Designing a Minibinder for a Mesorhizobium Cupin

Our target is a cupin from Mesorhizobium, possibly one domain of a larger modular protein. Its binding site consists mostly of strands and loops, and offers a mixture of charged, polar and aromatic side chains.

Target sequence: MRGDPGRRVRARPPGRAEQREIRAEIGPVFASTSAPGPVYSPAMAHVIERDSWAEAPDRWKGELQCGQFGANSCLIFNYQPTVGGGPRLHKHPYAEIFVIRSGTGLFTIGDREIKATAGQILIVPPDTPHKFTNLGPGPLESTDIHENGHFITEWLE

Starting binder, 75 residues long: PPEPSSPADQALLQEARALFYRYELASEGGGPNSEEEQRRRRRLRRDLERILERLNPRSAAYREALRLLQMTEPY

Co-folded model of the target and the binder:
Amino acid sequence: MRGDPGRRVRARPPGRAEQREIRAEIGPVFASTSAPGPVYSPAMAHVIERDSWAEAPDRWKGELQCGQFGANSCLIFNYQPTVGGGPRLHKHPYAEIFVIRSGTGLFTIGDREIKATAGQILIVPPDTPHKFTNLGPGPLESTDIHENGHFITEWLE
Amino acid sequence: PPEPSSPADQALLQEARALFYRYELASEGGGPNSEEEQRRRRRLRRDLERILERLNPRSAAYREALRLLQMTEPY
């Protein structure tokens, strides 16, 4: 098993998309304490250093598609430095979770408008149109969790 | 409401558009997760940010350049 089993191709906005692969062999039914059976290399913990995901050392901005590590999520370290910054209306075929780190944003999720600030968690269900903007005065920062191993975005505006 | 864009602002916007579409045309390599693609995307964002710093932030040109920058972000 080595290729992606298919790819969602969205209408051509500039810039994205979009967006994994050792010989991995599953070992024996069970391992013993000392005797080697067929060699198997269990998956190791992955430690992703800030230098690997951060676009600058002093900025909460970056992305990580965790599907490459066998996890069913992607992370966005969201940084909106200017008042009014934020994406246009869009949706995903999976849920998205926003953990607000600092600042204040106006989130439109479905037909609701929610003023969100540090410590709050917003959960956008699958196929739910949403957008957000930084209300200021400082940067809006969040950790955004997509419940899929790679990004899929349908722009509605 | 945005202010009309000066000729200088219009030239900066055209520069931003050229950068953005050159990035799209050169898209290739190891896919969206590749180290190369991440470096190219970071470079594009940085260049667009420099243009935004030079634009009148109340102008229509600033709004359009900001849209281009936003299109380089995952959401």

None of these binders has been made or tested, so every structure and every effect on binding is a computed prediction.

At the outset, the binder's second helix makes salt bridges: Arg41 to target Glu63, Arg45 to target Glu55 and Glu63, and Glu49 to target Arg59. In the binder's tail, Glu73 pairs with target Lys61, while Pro74 and Tyr75 rest on largely nonpolar residues. Each mutant is compared with the parent sequence, meaning the best design so far.

1. Would swapping proline 32 to isoleucine make the binder bind less well? Prediction: No, about as well. This binder loop position has no lasting contact as proline, and isoleucine only grazes target His150 in a shifted pose. So marginal a contact probably adds little, and we keep proline.

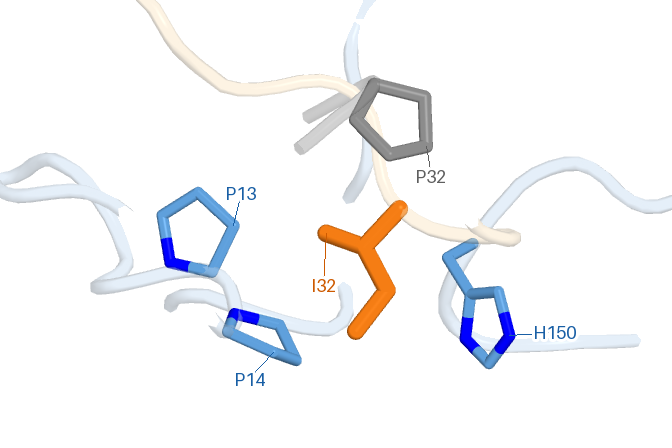
Proline 32 to isoleucine near target Pro13, Pro14 and His150, with the old side chain overlaid in gray, the new one in orange and target residues in blue. Throughout, dashed lines are the polar contacts of just the one model drawn; a bond that most other predictions lack is treated as absent in the text.

2. Tell me plainly: does phenylalanine 20 to methionine, with glutamate 49 to aspartate, help or harm binding? Prediction: Neither, really. Binder Phe20, in the first helix, has no stable partner, and aspartate keeps the charge that pairs Glu49 with target Arg59. The mutant cannot be placed reliably, however, so we cannot tell whether that bridge survives. The parent sequence stands.

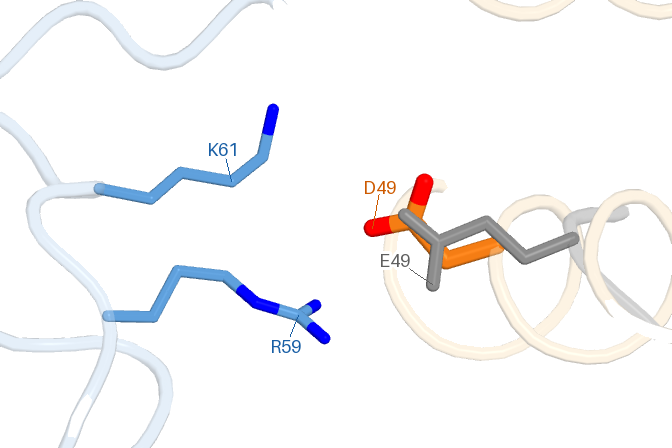
Glutamate 49 to aspartate, with target Arg59 and Lys61.

3. True or false: glutamate 35 to leucine, with glutamate 49 to tyrosine, makes a weaker binder? Prediction: False, it becomes stronger. On the binder's second helix, Tyr49 trades a salt bridge for packing against target Arg59, whose flat, charged end suits an aromatic ring. Binder position 35, previously unengaged, now brushes target Gln65 and Gln68. As the pose shifts, binder Gln38 also hydrogen-bonds to the backbone of target Glu63. This mutant alone cannot divide the credit, and both swaps go forward.

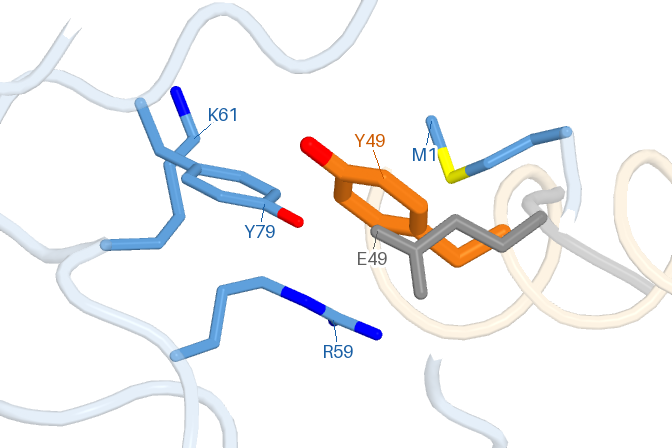
Glutamate 49 to tyrosine, with target Arg59, Lys61 and Tyr79.

4. Would a mutant with glutamine 70 to asparagine and methionine 71 to glutamate bind less well than the parent sequence? Prediction: No, it would bind better. In the binder's third helix, the shorter Asn70 turns a glancing contact with target Gln80 into a hydrogen bond. Glu71 forms a salt bridge with target Arg88, where methionine has no partner. Binder Tyr62 also gains a hydrogen bond to target Thr82. Either swap could be responsible, and we keep both.

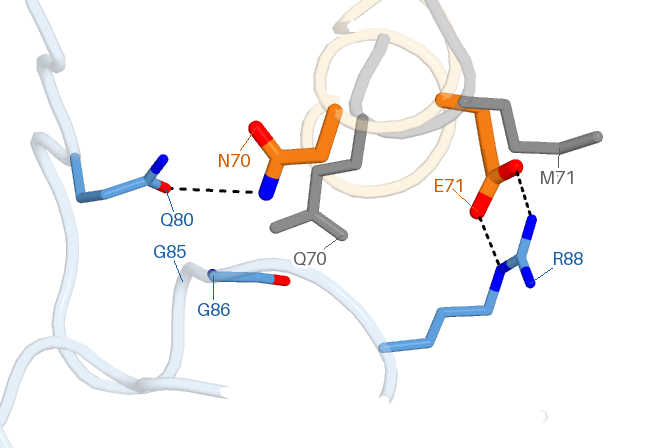
Glutamine 70 to asparagine and methionine 71 to glutamate, with target Gln80 and Arg88.

5. Does tyrosine 49 to leucine help or harm binding? Prediction: It harms. The binder's tyrosine lies against target Arg59, Lys61 and Tyr79, whereas leucine reaches only Lys61. Binder Gln38 also loses its hold on target Glu63. A broad ring seems to cover these long side chains better than a small branched group, so tyrosine stays.

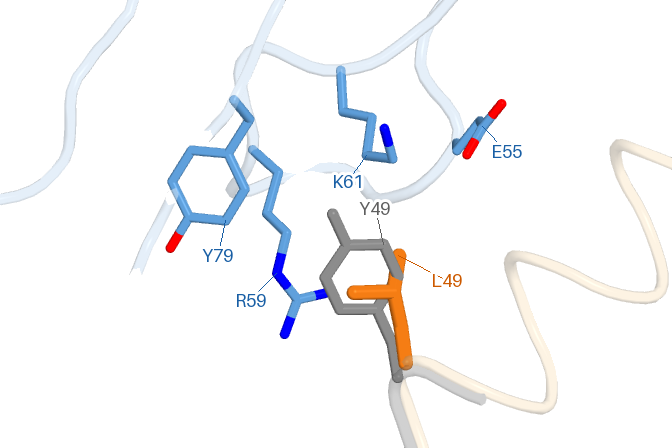
Tyrosine 49 to leucine, with target Glu55, Arg59, Lys61 and Tyr79.

6. True or false: glutamine 38 to arginine, with glutamate 73 to glutamine, weakens binding? Prediction: True, and by a lot. In the parent sequence, Gln38 hydrogen-bonds to target Gln65 and the Glu63 backbone, and binder Glu73 pairs with target Lys61. Added bulk and a lost charge might undo these contacts, but the mutant has no trustworthy pose to confirm it. We drop both swaps.

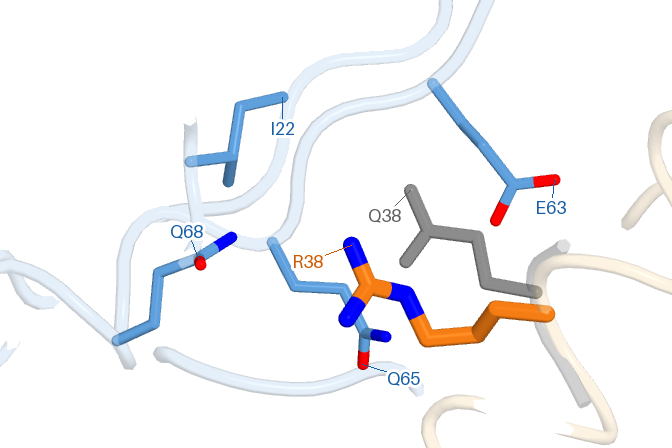
Glutamine 38 to arginine, overlaid on the earlier pose, with target Glu63, Gln65 and Gln68.

7. Would arginine 45 to aspartate, with tyrosine 75 to leucine, leave the design binding less well? Prediction: Yes, less well. Binder Asp45 gives up the salt bridges to target Glu55 and Glu63 and puts a negative charge beside Glu55. Binder Leu75 still touches target Pro87 and Trp155, but lacks tyrosine's packing on His90 and Phe132 and its hydrogen bond to Gln80. Both losses plausibly matter, and neither swap is kept.

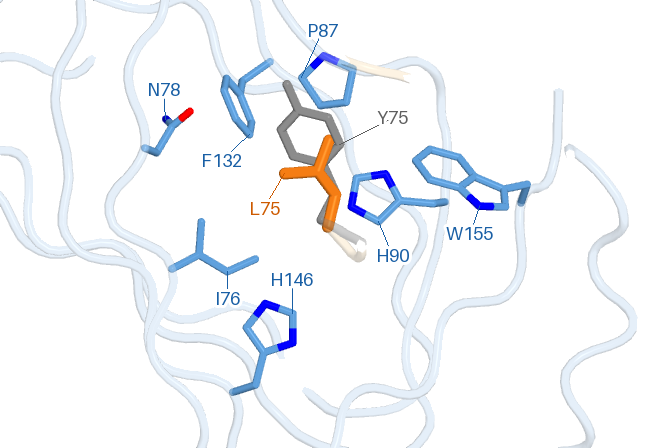
Tyrosine 75 to leucine, with target Pro87, His90, Phe132 and Trp155.

8. Tell me plainly: does glutamate 53 to serine, with tyrosine 75 to histidine, help or harm? Prediction: It harms binding. Ser53, on the binder's second helix, loses the salt bridge to target Arg59, and binder His75 retains none of tyrosine's contacts. The binder adopts a different pose, and we cannot assign that to either swap alone. The parent sequence stands.

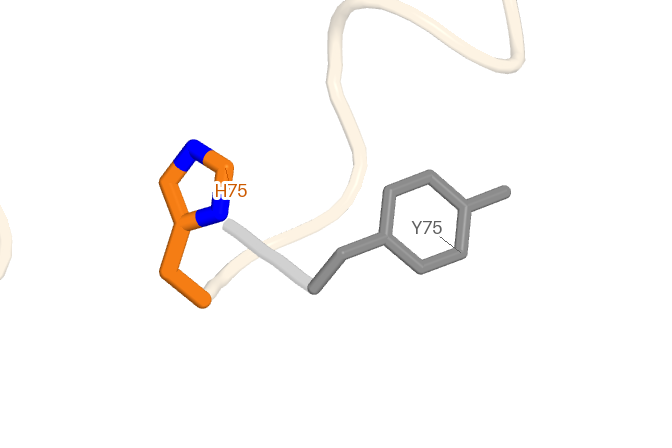
Tyrosine 75 to histidine, with the earlier binder overlaid on the new pose and no target residues drawn.

9. True or false: asparagine 33 to histidine, with arginine 45 to asparagine, makes a weaker binder? Prediction: True, far weaker. The binder's loop residue Asn33 nestles against target Gln65, His150 and Phe151, with hydrogen bonds involving the backbone, while histidine merely skims Gln65. Neutral binder Asn45 cannot keep the salt bridges to target Glu55 and Glu63, and binder Arg42 loses contacts too. Loosening separate anchors at once may explain the large drop. Both swaps are discarded.

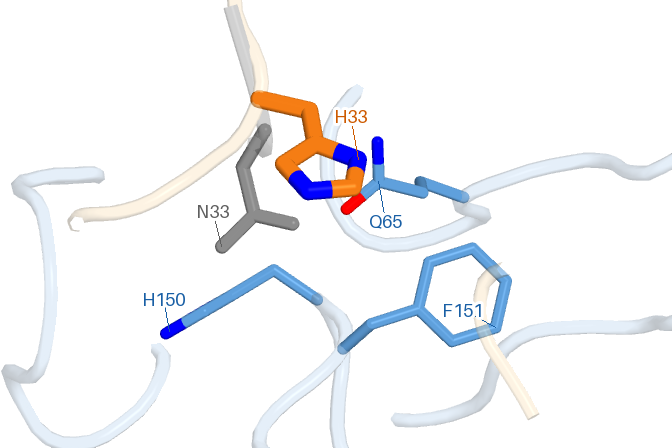
Asparagine 33 to histidine, with target Gln65, His150 and Phe151.

10. Would the tyrosine 62 to aspartate mutant bind less well? Prediction: Yes, it would. From the binder's third helix, tyrosine both leans on target Thr82 and hydrogen-bonds to it. Aspartate, perhaps too short for either job, only grazes target Arg2. Binder Leu66 moves against Thr82, apparently without making up the loss, so we retain tyrosine.

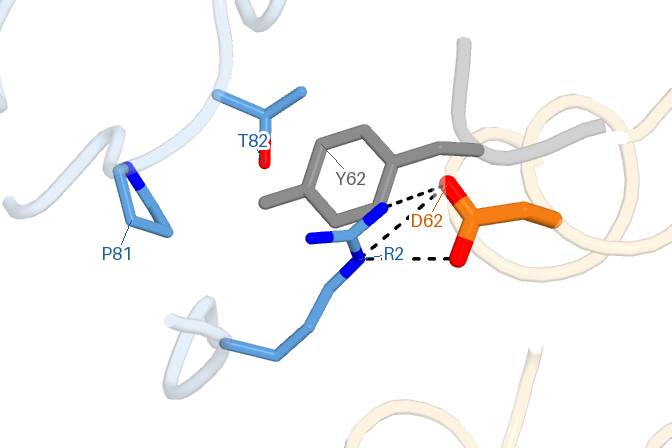
Tyrosine 62 to aspartate, with target Arg2, Pro81 and Thr82.

11. Does returning leucine 35 to glutamate help or harm binding? Prediction: It harms. The binder's leucine makes only light contact with target Gln68, but glutamate sits near the like charge of target Glu18. The pose shifts, and binder Gln38 and Arg42 lose hydrogen bonds to the target backbone. Leucine stays, and its value may lie mostly in avoiding repulsion.

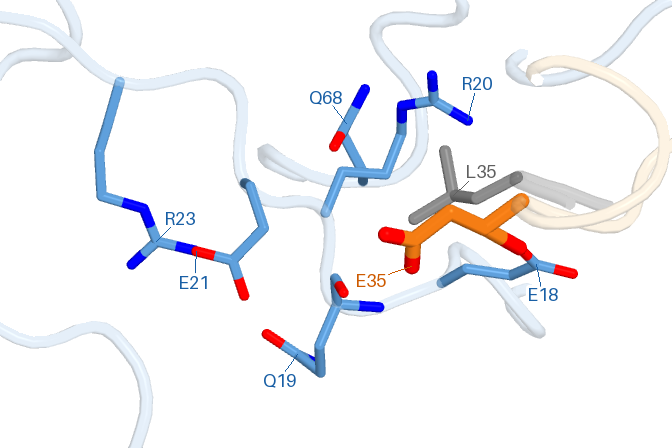
Leucine 35 to glutamate, with target Glu18, Arg20, Glu21 and Gln68.

12. True or false: arginine 39 to isoleucine weakens binding? Prediction: True, and severely. Neither residue at this second-helix position holds a target contact, so direct contacts do not explain the result. The effect may be indirect, since the pose moves, binder Gln38 and Arg42 lose hydrogen bonds, and binder Glu53 parts from target Arg59. We keep arginine.

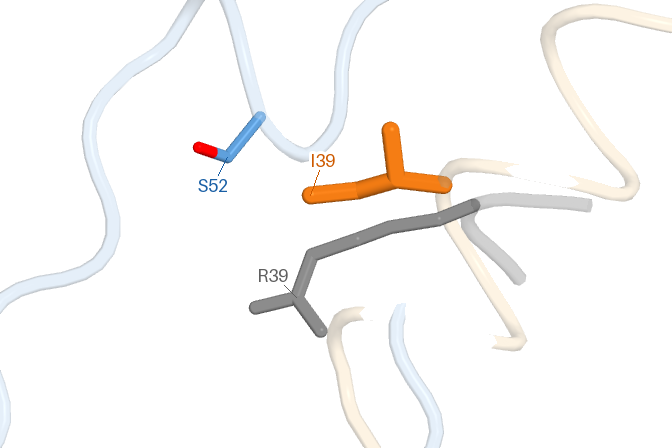
Arginine 39 to isoleucine near target Ser52, with the earlier binder overlaid.

13. Would a mutant with arginine 42 to lysine and glutamate 53 to methionine bind less well? Prediction: Yes, less well. Binder Arg42 hydrogen-bonds to the target backbone at Ser52 and Ala54. Lysine has the same charge but lacks arginine's forked tip, and it bonds to the target's Glu63 backbone instead. Binder Met53, meanwhile, gives up the bridge to target Arg59. Either change could carry the cost, and neither goes forward.

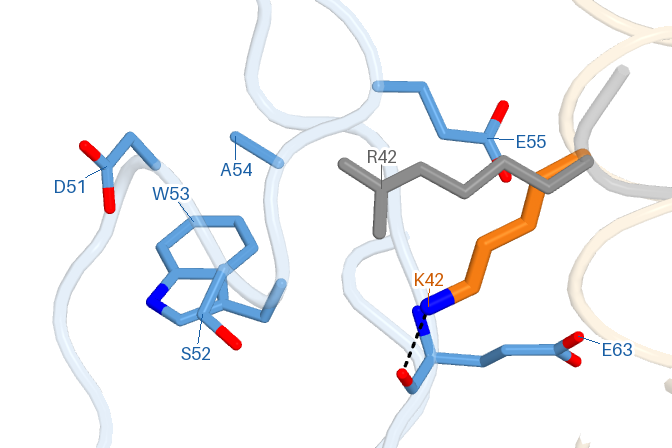
Arginine 42 to lysine, with target Ser52, Ala54, Glu55 and Glu63.

14. Tell me plainly: does arginine 63 to tyrosine, with glutamate 73 to tyrosine, help or harm? Prediction: It helps binding. Position 63 in the binder's third helix, previously free, now rests on target Thr82. Binder Tyr73 surrenders the salt bridge to target Lys61 but removes a negative charge near Glu63, lying along target Lys61, Gly62 and Glu63 and hydrogen-bonding to Glu55. Together these gains seem to outweigh the contacts that binder Gln38 loses. Both tyrosines join the parent sequence.

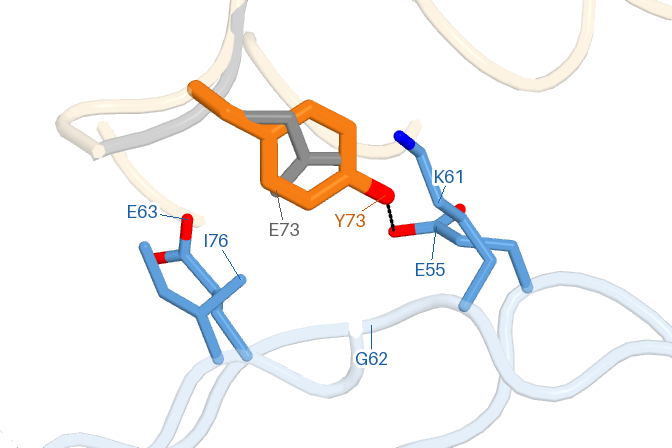
Glutamate 73 to tyrosine beside target Glu55, Lys61, Gly62 and Glu63, with the earlier binder overlaid.

15. True or false: leucine 69 to glutamate makes a weaker binder? Prediction: False, it becomes stronger. Leucine in the binder's third helix hardly reaches target Lys61, whereas glutamate lies against it and forms a salt bridge. Binder Tyr49 also resettles onto target Ala56 and hydrogen-bonds to Asp58. These gains apparently outweigh the nearby like charge of target Glu55 and binder Tyr75's lost hydrogen bonds to target Lys61 and Asn78. We keep the swap.

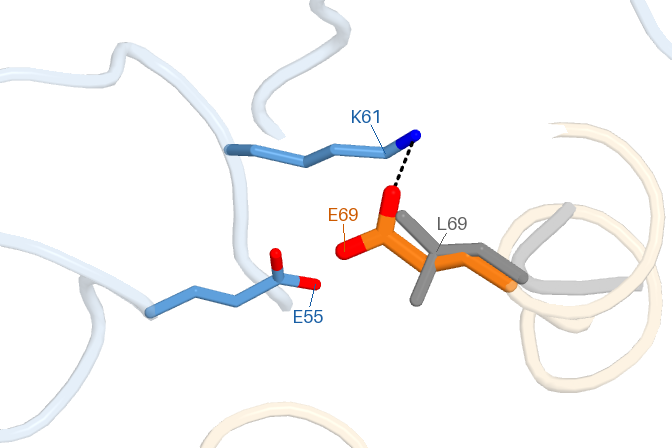
Leucine 69 to glutamate, with target Glu55 and Lys61.

16. Would glutamate 69 to leucine, with tyrosine 75 to histidine, leave the design binding less well? Prediction: Yes, less well. Binder Leu69 loses the bridge to target Lys61. Binder His75 keeps its backbone hydrogen bonds but misses target Ile76, Phe132 and Gln80. Undoing the previous swap could itself account for the decline, so histidine's share is uncertain. Neither swap is kept.

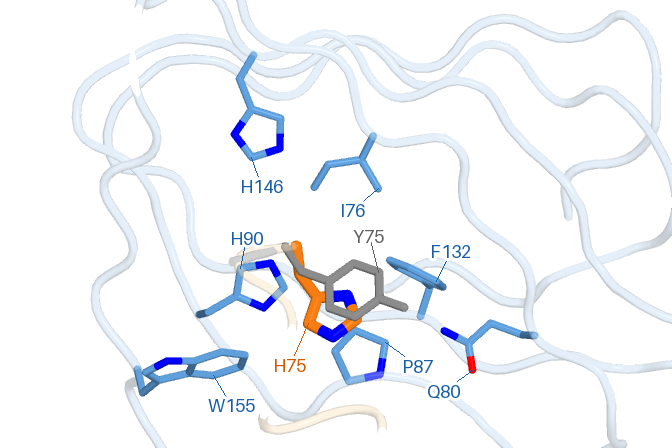
Tyrosine 75 to histidine, with target Ile76, Gln80, Pro87, His90, Phe132 and Trp155.

The best design is mutant 15, predicted to bind far better than the start, with a confidently modelled interface. It carries the new residues Leu35, Tyr49, Tyr63, Glu69, Asn70, Glu71 and Tyr73.

Final sequence: PPEPSSPADQALLQEARALFYRYELASEGGGPNSLEEQRRRRRLRRDLYRILERLNPRSAAYYEALRLENETYPY

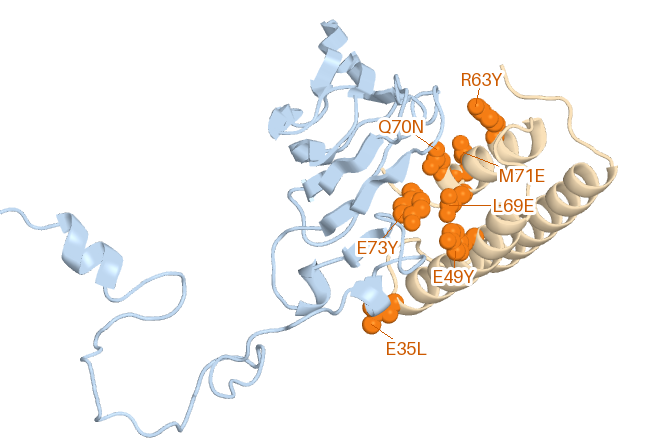
The final complex, with the target in pale blue, the binder in pale orange and side chains that differ from the start as orange spheres.

What, then, does this target want? The predictions favor a binder tail with Pro74 against target Ile76 and Phe151, and Tyr75 among target Pro87, His90, Phe132 and Trp155. They also favor tyrosines, which can both pack and hydrogen-bond: at binder position 49 by target Arg59, at 62 and 63 by target Thr82, and at 73 along target Lys61.

Around these rings, the favored designs match charges, with binder Arg41 and Arg45 facing target Glu63, binder Glu69 facing target Lys61, and binder Glu71 facing target Arg88. Binder Asn33, Arg42 and Asn70 supply hydrogen bonds. The evidence is cleanest at binder positions 35, 39, 49, 62 and 69, where swaps are tried singly, while the rest depends on paired swaps or modelled contacts. The predictions argue against glutamate at 35, leucine at 49, aspartate at 62, a smaller side chain at 75 and removing the positive charge at 45. They also favor keeping Arg39, even though it has no steady partner on the target.